Q: A tryptophan on one of the target's helices lies against the antibody's VL. What protein does it belong to?

A: A stress-response A/B barrel domain-containing protein from unclassified Acidobacteriota. Every structure and binding effect discussed here is inferred by computation, not observed.

Q: These are the starting sequences.

Target: MIRHIVLFNLKPDLEAADRDWLFGQIQGLGKIASARRLAINRLLDPREGWYKERISAEYGWALTMEFDDEDGLYAYQKDPQHVTVAAEIRKRVTNIKVVDFVNVTTFAG

Antibody Fv: VH: EVQLVESGGGLVQPGGSLRLSCAASGFTISEYNTHWVRQAPGKGLEWVAYIHVNLRFNDYADSVKGRFTISADTSKNTAYLQMNSLRAEDTAVYYCSRFNWIVETKKLEVYWGQGTLVTVSS VL: DIQMTQSPSSLSASVGDRVTITCRASQAIIFLLAWYQQKPGKAPKLLIYAADDLESGVPSRFSGSGSGTDFTLTISSLQPEDFATYYCQSYSFRGTFGQGTKVEIK

A model of the two together, with the target as the first chain:
């Protein structure tokens, strides 16, 4: 299982309707056949000040996705729908980083 | 089972206020977009507002912006629509709805409440 | 704001006719398009989601097509129970509906 993580910050002057349109386009990436999960995550504002001082606040948002394997990830990356949406994301963010993890072990919660 | 139950509709004079409630069961309201949709007598469906608690997103249709406020109380698993400065054109059946794309199943999940009637008349 | 424009606003048809209803979005939407059927006094019923996927329990005479800004609902052979009002909806984060299409018996 591949965990695909996109960390980003929205442009501060982004209108709510344009933000909602963009997040709808991101939601639509979930139709791409190889996508197993998709979630939009907001940066936690920790209630404990000591913890807030220990963690990064560089990114306000994360898109998280799961794929069965690298074949699924690359099929997603090459999908014209993804190419289009990725371009629209890049127009509306101030900074972005992508990291991909391979799941080694899953612990039941 | 997923259920949405609206309440708080009634007769109100123009310029008045009402608060509608949408009690959710079978899911955690903070994890989904919860919508208000209205339908005036003999008219089409009009999207009014949504809230997503965990994302801290909400927004409104232009026709109600500045007059209506959507909110939620996660401890009661309930969404609210505070309607102020009501006008005759706000007369409608108001539905609470959840329509979310579910990536794991590749399906749209759609749930409607029964609706609550709001009548704005002198 | 995304605006959804349906055409026609009403039509008359006979049982057995092929009916086509169109929906145009003011901005491109990536398949996040649903079609609903509504009968008087009832909540809307989902027919089609993701532009072309048929909801469980919906008859196969209903189909959806389209991409980008232009979407179509087709009823291949109209049945007596299909006389209703039909709505398209963009369901990204906002849930914008088209104005509806009333299908009446001729």
């Amino acid at each position: 299982m591949i965990r695909h993580i996109v960390l980003f910050n929205l442009k501060p002057d982004l209108e709510a309707a344009d933000r909602d349109w963009l997040f709808g386009q991101i939601q639509g990436l979930g139709k791409i056949a190889s996508a197993r999960r998709l979630a939009i995550n907001r940066l936690l504002d920790p209630r404990e000040g000591w913890y807030k001082e220990r963690i990064s606040a560089e990114y306000g948002w994360a898109l998280t996705m799961e794929f069965d394997d690298e074949d699924g990830l690359y099929a997603y990356q090459k999908d014209p729908q993804h190419v289009t949406v990725a371009a629209e994301i890049r127009k509306r963010v101030t900074n972005i980083k992508v990291v991909d993890f391979v799941n080694v072990t899953t612990f039941a919660g | 089972e997923v259920q949405l139950v609206e309440s708080g509709g009634g007769l109100v004079q123009p310029g008045g206020s009402l608060r509608l409630s949408c009690a959710a069961s079978g899911f955690t309201i903070s994890e989904y977009n919860t919508h208000w949709v209205r339908q005036a007598p003999g008219k089409g469906l009009e999207w009014v507002a949504y809230i997503h608690v965990n994302l801290r997103f909400n927004d409104y249709a232009d026709s109600v912006k500045g007059r209506f406020t959507i909110s939620a109380d996660t401890s009661k698993n309930t969404a609210y629509l505070q309607m102020n400065s009501l006008r005759a054109e706000d007369t409608a059946v108001y539905y609470c709805s959840r329509f979310n794309w579910i990536v794991e199943t590749k399906k749209l999940e759609v749930y409607w409440g029964q609706g609550t009637l709001v009548t704005v008349s002198s | 704001d995304i605006q959804m424009t349906q055409s026609p606003s009403s039509l008359s048809a006979s049982v057995g006719d092929r009916v086509t209803i169109t929906c145009r979005a003011s901005q491109a939407i990536i398949f996040l398009l649903a079609w609903y059927q509504q009968k008087p006094g009832k909540a809307p019923k989902l027919l089609i989601y993701a532009a072309d996927d048929l909801e469980s329990g919906v008859p196969s005479r209903f189909s959806g097509s389209g991409s980008g800004t232009d979407f179509t609902l087709t009823i291949s052979s109209l049945q007596p129970e299909d006389f209703a009002t039909y709505y398209c909806q963009s369901y990204s984060f906002r849930g914008t509906f088209g104005q509806g299409t009333k299908v009446e018996i001729k």

How do they meet?

A: That tryptophan is target W21, on the helical stretch that also presents D20 and F23, with K31 at its far end. VL lies along this helix, while VH also reaches the neighbouring strands. Numbering is sequential along each chain, and antibody residues carry a VH or VL label. Each step is compared with the parent, the best design so far.

Q: What happens with VL A50->V and VL R94->L?

A: The pair scores below the parent, with no reliable pose. VL A50, in CDR-L2, contacts target K31 and hydrogen-bonds to it through the backbone, while VL R94, in CDR-L3, rests on target D20. Valine may crowd the lysine, and leucine cannot complement an acid, but their effects are not separable.

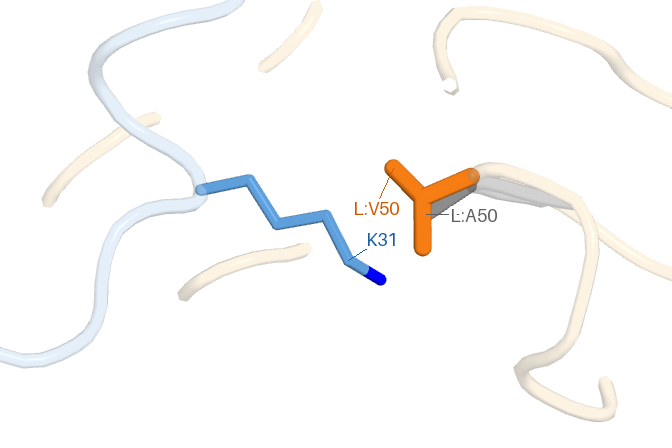
VL A50->V near target K31, with the old side chain gray, the new one orange and target residues blue. Throughout, dashed lines are the polar contacts of just the one model drawn; the discussion ignores those that don't recur across predictions.

Q: And VL I30->N with VL F31->H, in CDR-L1?

A: The modelled interaction gets stronger, and this becomes the parent. VL I30 lies against target Q25 and Q81, whereas the asparagine hydrogen-bonds to Q25. The histidine keeps the phenylalanine's packing on target G28 and K31 but lets go of Q81. Polar side chains plausibly suit these glutamine-rich surroundings. Elsewhere, VL R94 gains target A17, while target K31 loses its bonds to VL A50 and VL D52, and target R37 its packing with VH E104.

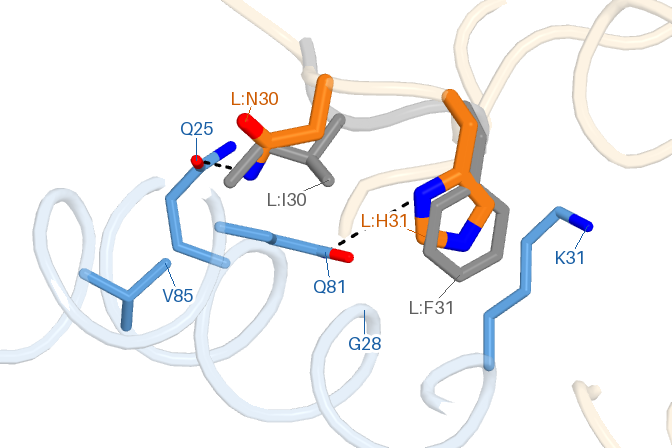
VL I30->N and VL F31->H among target Q25, G28, K31 and Q81.

Q: What does VL R94->I do?

A: It is expected to hurt, and is dropped. In this parent the arginine lies across target A17 and D20 and forms a salt bridge with D20. Isoleucine only grazes D20. A new backbone hydrogen bond from VL Y91 to target Q27 apparently cannot replace that reach and charge.

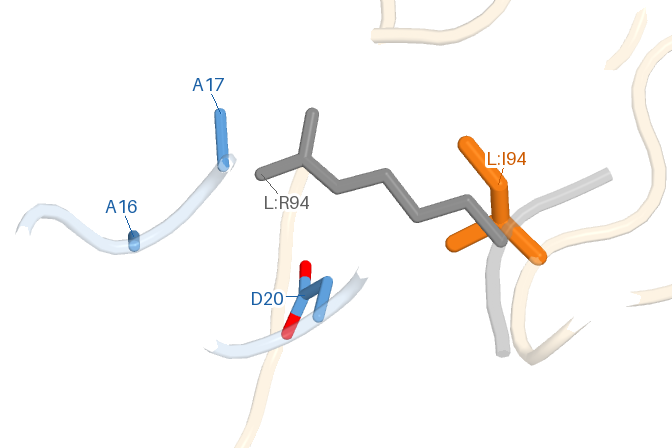
VL R94->I beside target A16, A17 and D20.

Q: How about VH L55->V, in CDR-H2?

A: It scores far below the parent, and no dependable pose emerges. The leucine packs against target W61. Valine is shorter and branches closer to the backbone, so it may miss the ring or disturb the loop.

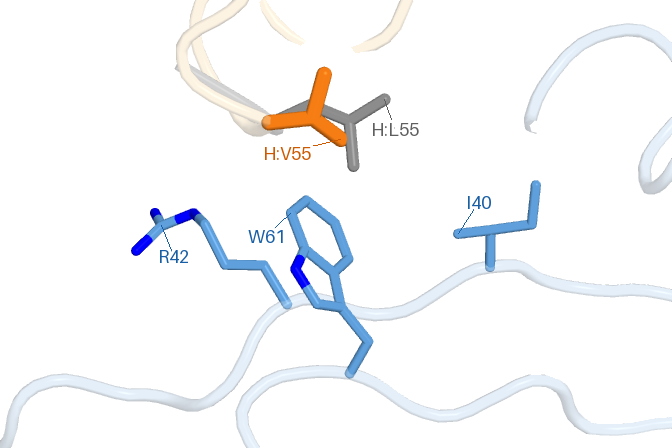
VH L55->V near target I40, R42 and W61.

Q: Take VH W101->D with VL S92->Y.

A: The modelled interaction gets much weaker, leaving the pose uncertain. VH W101, in CDR-H3, covers target Q27, G30 and K31, and VL S92, in CDR-L3, just brushes the helix around target W21 and G24. Aspartate removes a broad packing surface, and tyrosine adds bulk where room may be scarce. Either could be responsible.

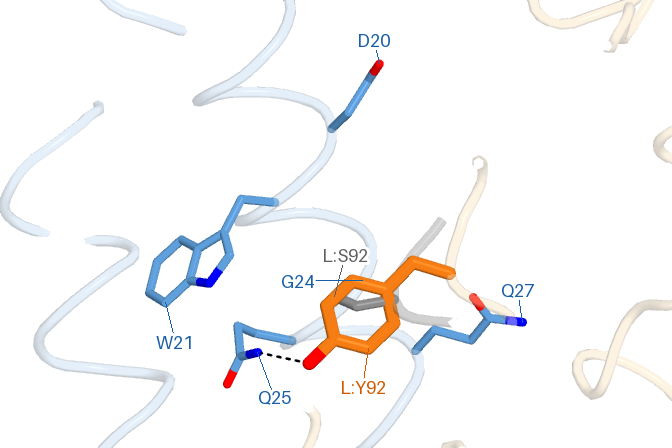
VL S92->Y facing target D20, W21, G24, Q25 and Q27.

Q: What about VL Q27->Y and VL H31->N?

A: Together they are expected to hurt badly, and the complex cannot be placed with confidence. In the parent's CDR-L1, the glutamine leans on target W21 and the histidine on target G28 and K31. Tyrosine may fit poorly beside the tryptophan, or asparagine may cover too little of the helix. The parent stays.

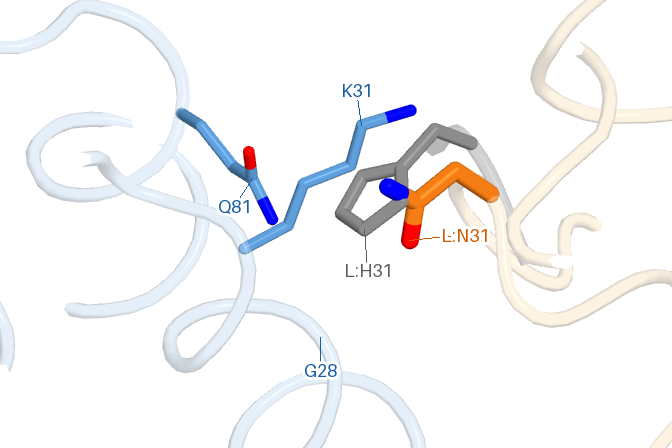
VL H31->N near target G28, K31 and Q81.

Q: Where do VH Y50->F and VL A28->I land?

A: Below the parent in the predictions. VH Y50, in CDR-H2, hydrogen-bonds to target R19 and D20. Phenylalanine still packs on D20 but has no hydroxyl to make those bonds. In CDR-L1, isoleucine preserves the alanine's backbone hydrogen bond to target W21, and elsewhere VL R94 slips off target A17. The missing hydroxyl is the likelier cause, though it is not isolated.

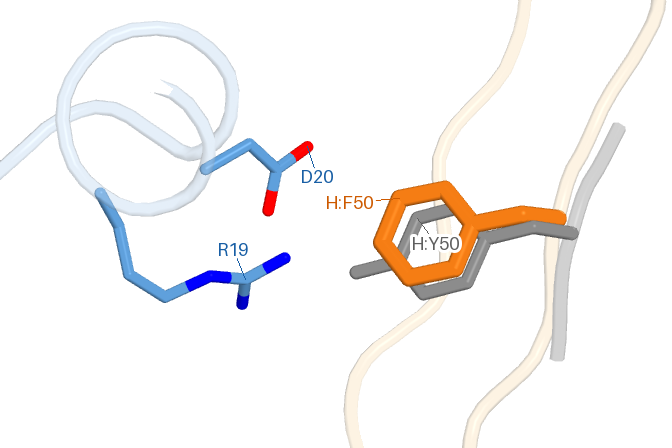
VH Y50->F beside target R19 and D20.

Q: And VL A28->V alone?

A: It scores about level with the parent and is not kept. The hydrogen bond to target W21 persists, as it does with isoleucine. Because it comes from the backbone, the side chain seems to matter little.

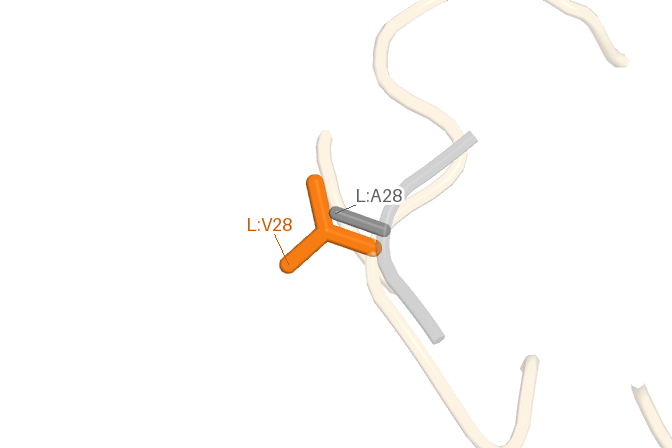
VL A28->V, with no target residue close enough to be drawn.

Q: What comes of VH F57->E?

A: A much weaker modelled interaction, without a trustworthy pose. This CDR-H2 phenylalanine nestles against target R19, F23 and W61. Glutamate might seem a partner for the arginine, but it would put a charge against aromatic rings and near target D20, which is probably costly.

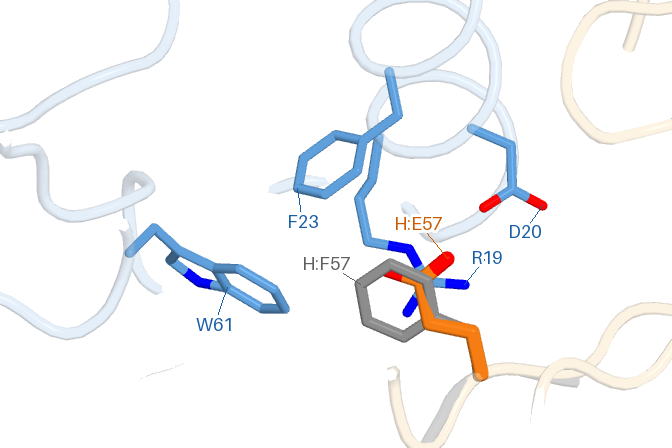
VH F57->E, overlaid on the earlier design's pose, with target R19, D20, F23 and W61.

Q: How does VH W101->F fare?

A: It is expected to help, and it carries forward. Phenylalanine keeps the packing on target G30 and K31 and gives up target Q27, which VL F93 now contacts. The smaller ring may let the two CDR3 loops settle more closely around the helix.

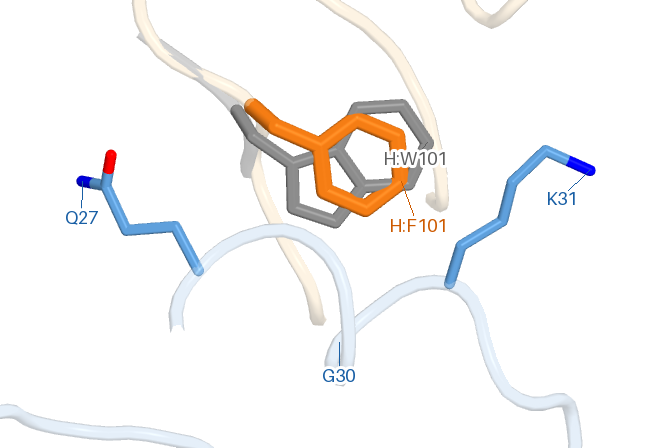
VH W101->F against target Q27, G30 and K31.

Q: What is the effect of VL I29->A?

A: The modelled interaction weakens, so the isoleucine stays. Both side chains make only glancing contact with target Q25, which explains little. However, VL I2 loses target W21, VL F93 loses target Q27 and VL R94 loses target A17, while VL H31 gains target Q81. The isoleucine probably supports CDR-L1 and its neighbours from within.

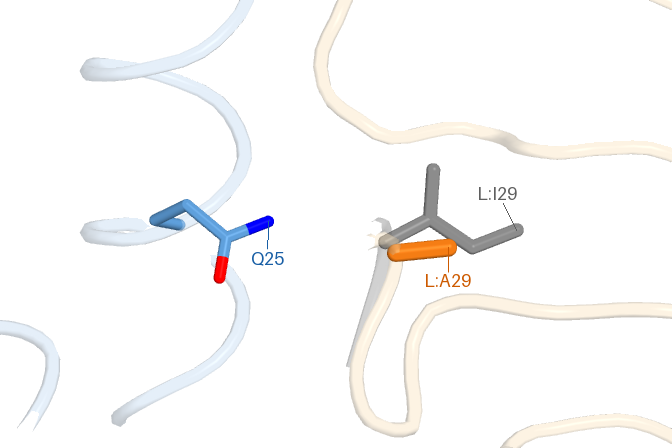
VL I29->A near target Q25.

Q: And VL S92->G?

A: This scores above the parent and replaces it. The serine here hydrogen-bonds to the backbone of target W21, whereas glycine only skims target G24 and Q27. The contacts do not explain the gain. Having no side chain may relieve crowding or let CDR-L3 bend more favorably.

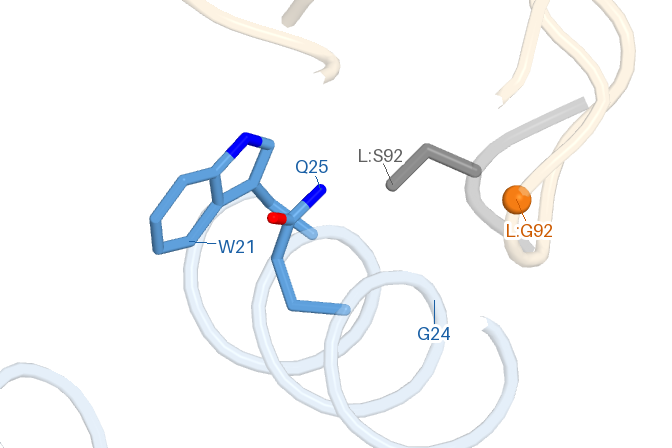
VL S92->G opposite target W21, G24 and Q25.

Q: What about VH F101->L with VL R94->T?

A: The combination falls far below the parent in the predictions. Leucine still packs on target G30 and K31. Threonine touches target D20 but loses the salt bridge and target A17. VL H31 also comes away from target G28 and K31, although VH V103 gains target L38. The lost charge echoes the isoleucine variant, but the leucine may share the cost.

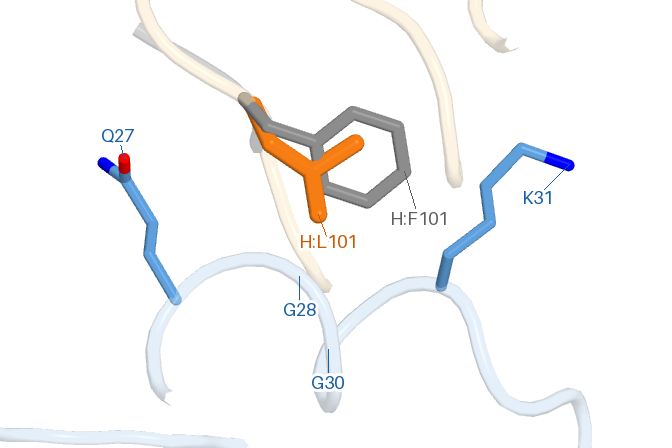
VH F101->L by target Q27, G28, G30 and K31.

Q: How do VH F57->L and VH N58->D turn out?

A: They strengthen the modelled interaction, giving a new parent. Leucine holds the same target residues as phenylalanine: R19, F23 and W61. Next door in CDR-H2, aspartate, like asparagine, is only in slight contact with target R19, though its charge could attract it. VH L55 now also reaches target I40 and N41, and VL H31 hydrogen-bonds to the backbone of target G28. The loop may sit more snugly, but neither mutation can be credited alone.

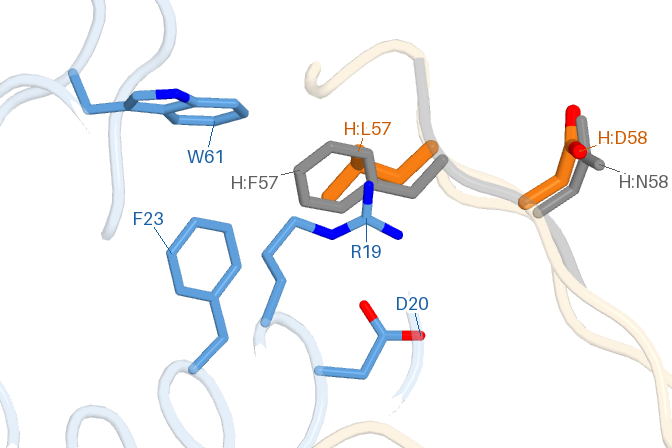
VH F57->L and VH N58->D near target R19, D20, F23 and W61.

Q: What do VH K106->M and VL G92->Q do?

A: They are expected to hurt severely, and no convincing pose results. VH K106, in CDR-H3, packs on target K31 and A33 and hydrogen-bonds to the backbone of target G30, I32 and A35. Its amine suits the carbonyls exposed where the helix ends, and methionine cannot donate such bonds. Glutamine also adds bulk where glycine skims target G24 and Q27, so both may contribute.

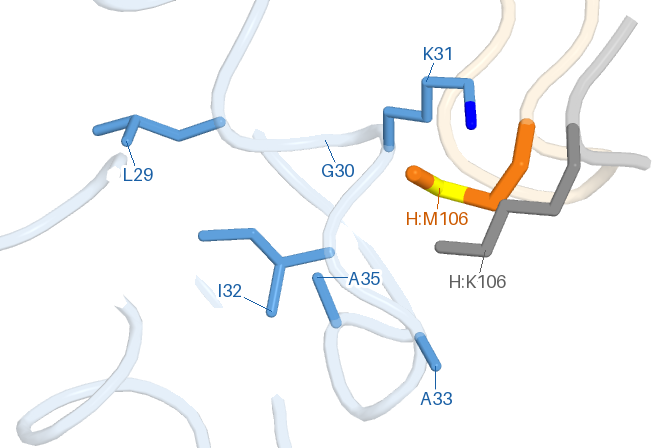
VH K106->M, overlaid on the earlier design's pose, with target G30, K31, I32, A33 and A35.

Q: Which design is best overall?

A: The one with VH F57->L, VH N58->D, VH W101->F, VL I30->N, VL F31->H and VL S92->G. It scores far above the start, and its predicted interface is confident.

Its sequence: VH: EVQLVESGGGLVQPGGSLRLSCAASGFTISEYNTHWVRQAPGKGLEWVAYIHVNLRLDDYADSVKGRFTISADTSKNTAYLQMNSLRAEDTAVYYCSRFNFIVETKKLEVYWGQGTLVTVSS VL: DIQMTQSPSSLSASVGDRVTITCRASQAINHLLAWYQQKPGKAPKLLIYAADDLESGVPSRFSGSGSGTDFTLTISSLQPEDFATYYCQSYGFRGTFGQGTKVEIK

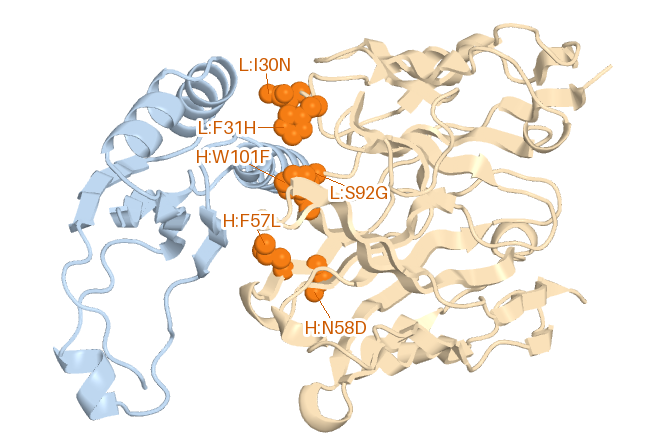
The final complex, with the target pale blue, the binder pale orange and side chains that differ from the start as orange spheres.

Q: What does this target want from a binder?

A: The predictions favor hydrophobic packing around target F23 and W61, with leucine at VH 55 and VH 57, and a phenylalanine at VH 101 over target G30 and K31. Near target R19 and D20, they favor arginine at VL 94 and probably the hydroxyl of VH Y50, with aspartate accepted at VH 58.

Along the helix, they favor glycine at VL 92, the polar pair VL N30 and VL H31, and a supporting isoleucine at VL 29. Target W21 is held by VL I2, VL Q27 and the backbone of VL 28. VH K106 appears worth keeping at the helix end, although it is changed only as part of a pair.

They disfavor an acid at VH 57, shortening VH L55 or VL I29, and removing the charge at VL 94. Bulk at VL 92 is also suspect, on the evidence of paired mutations.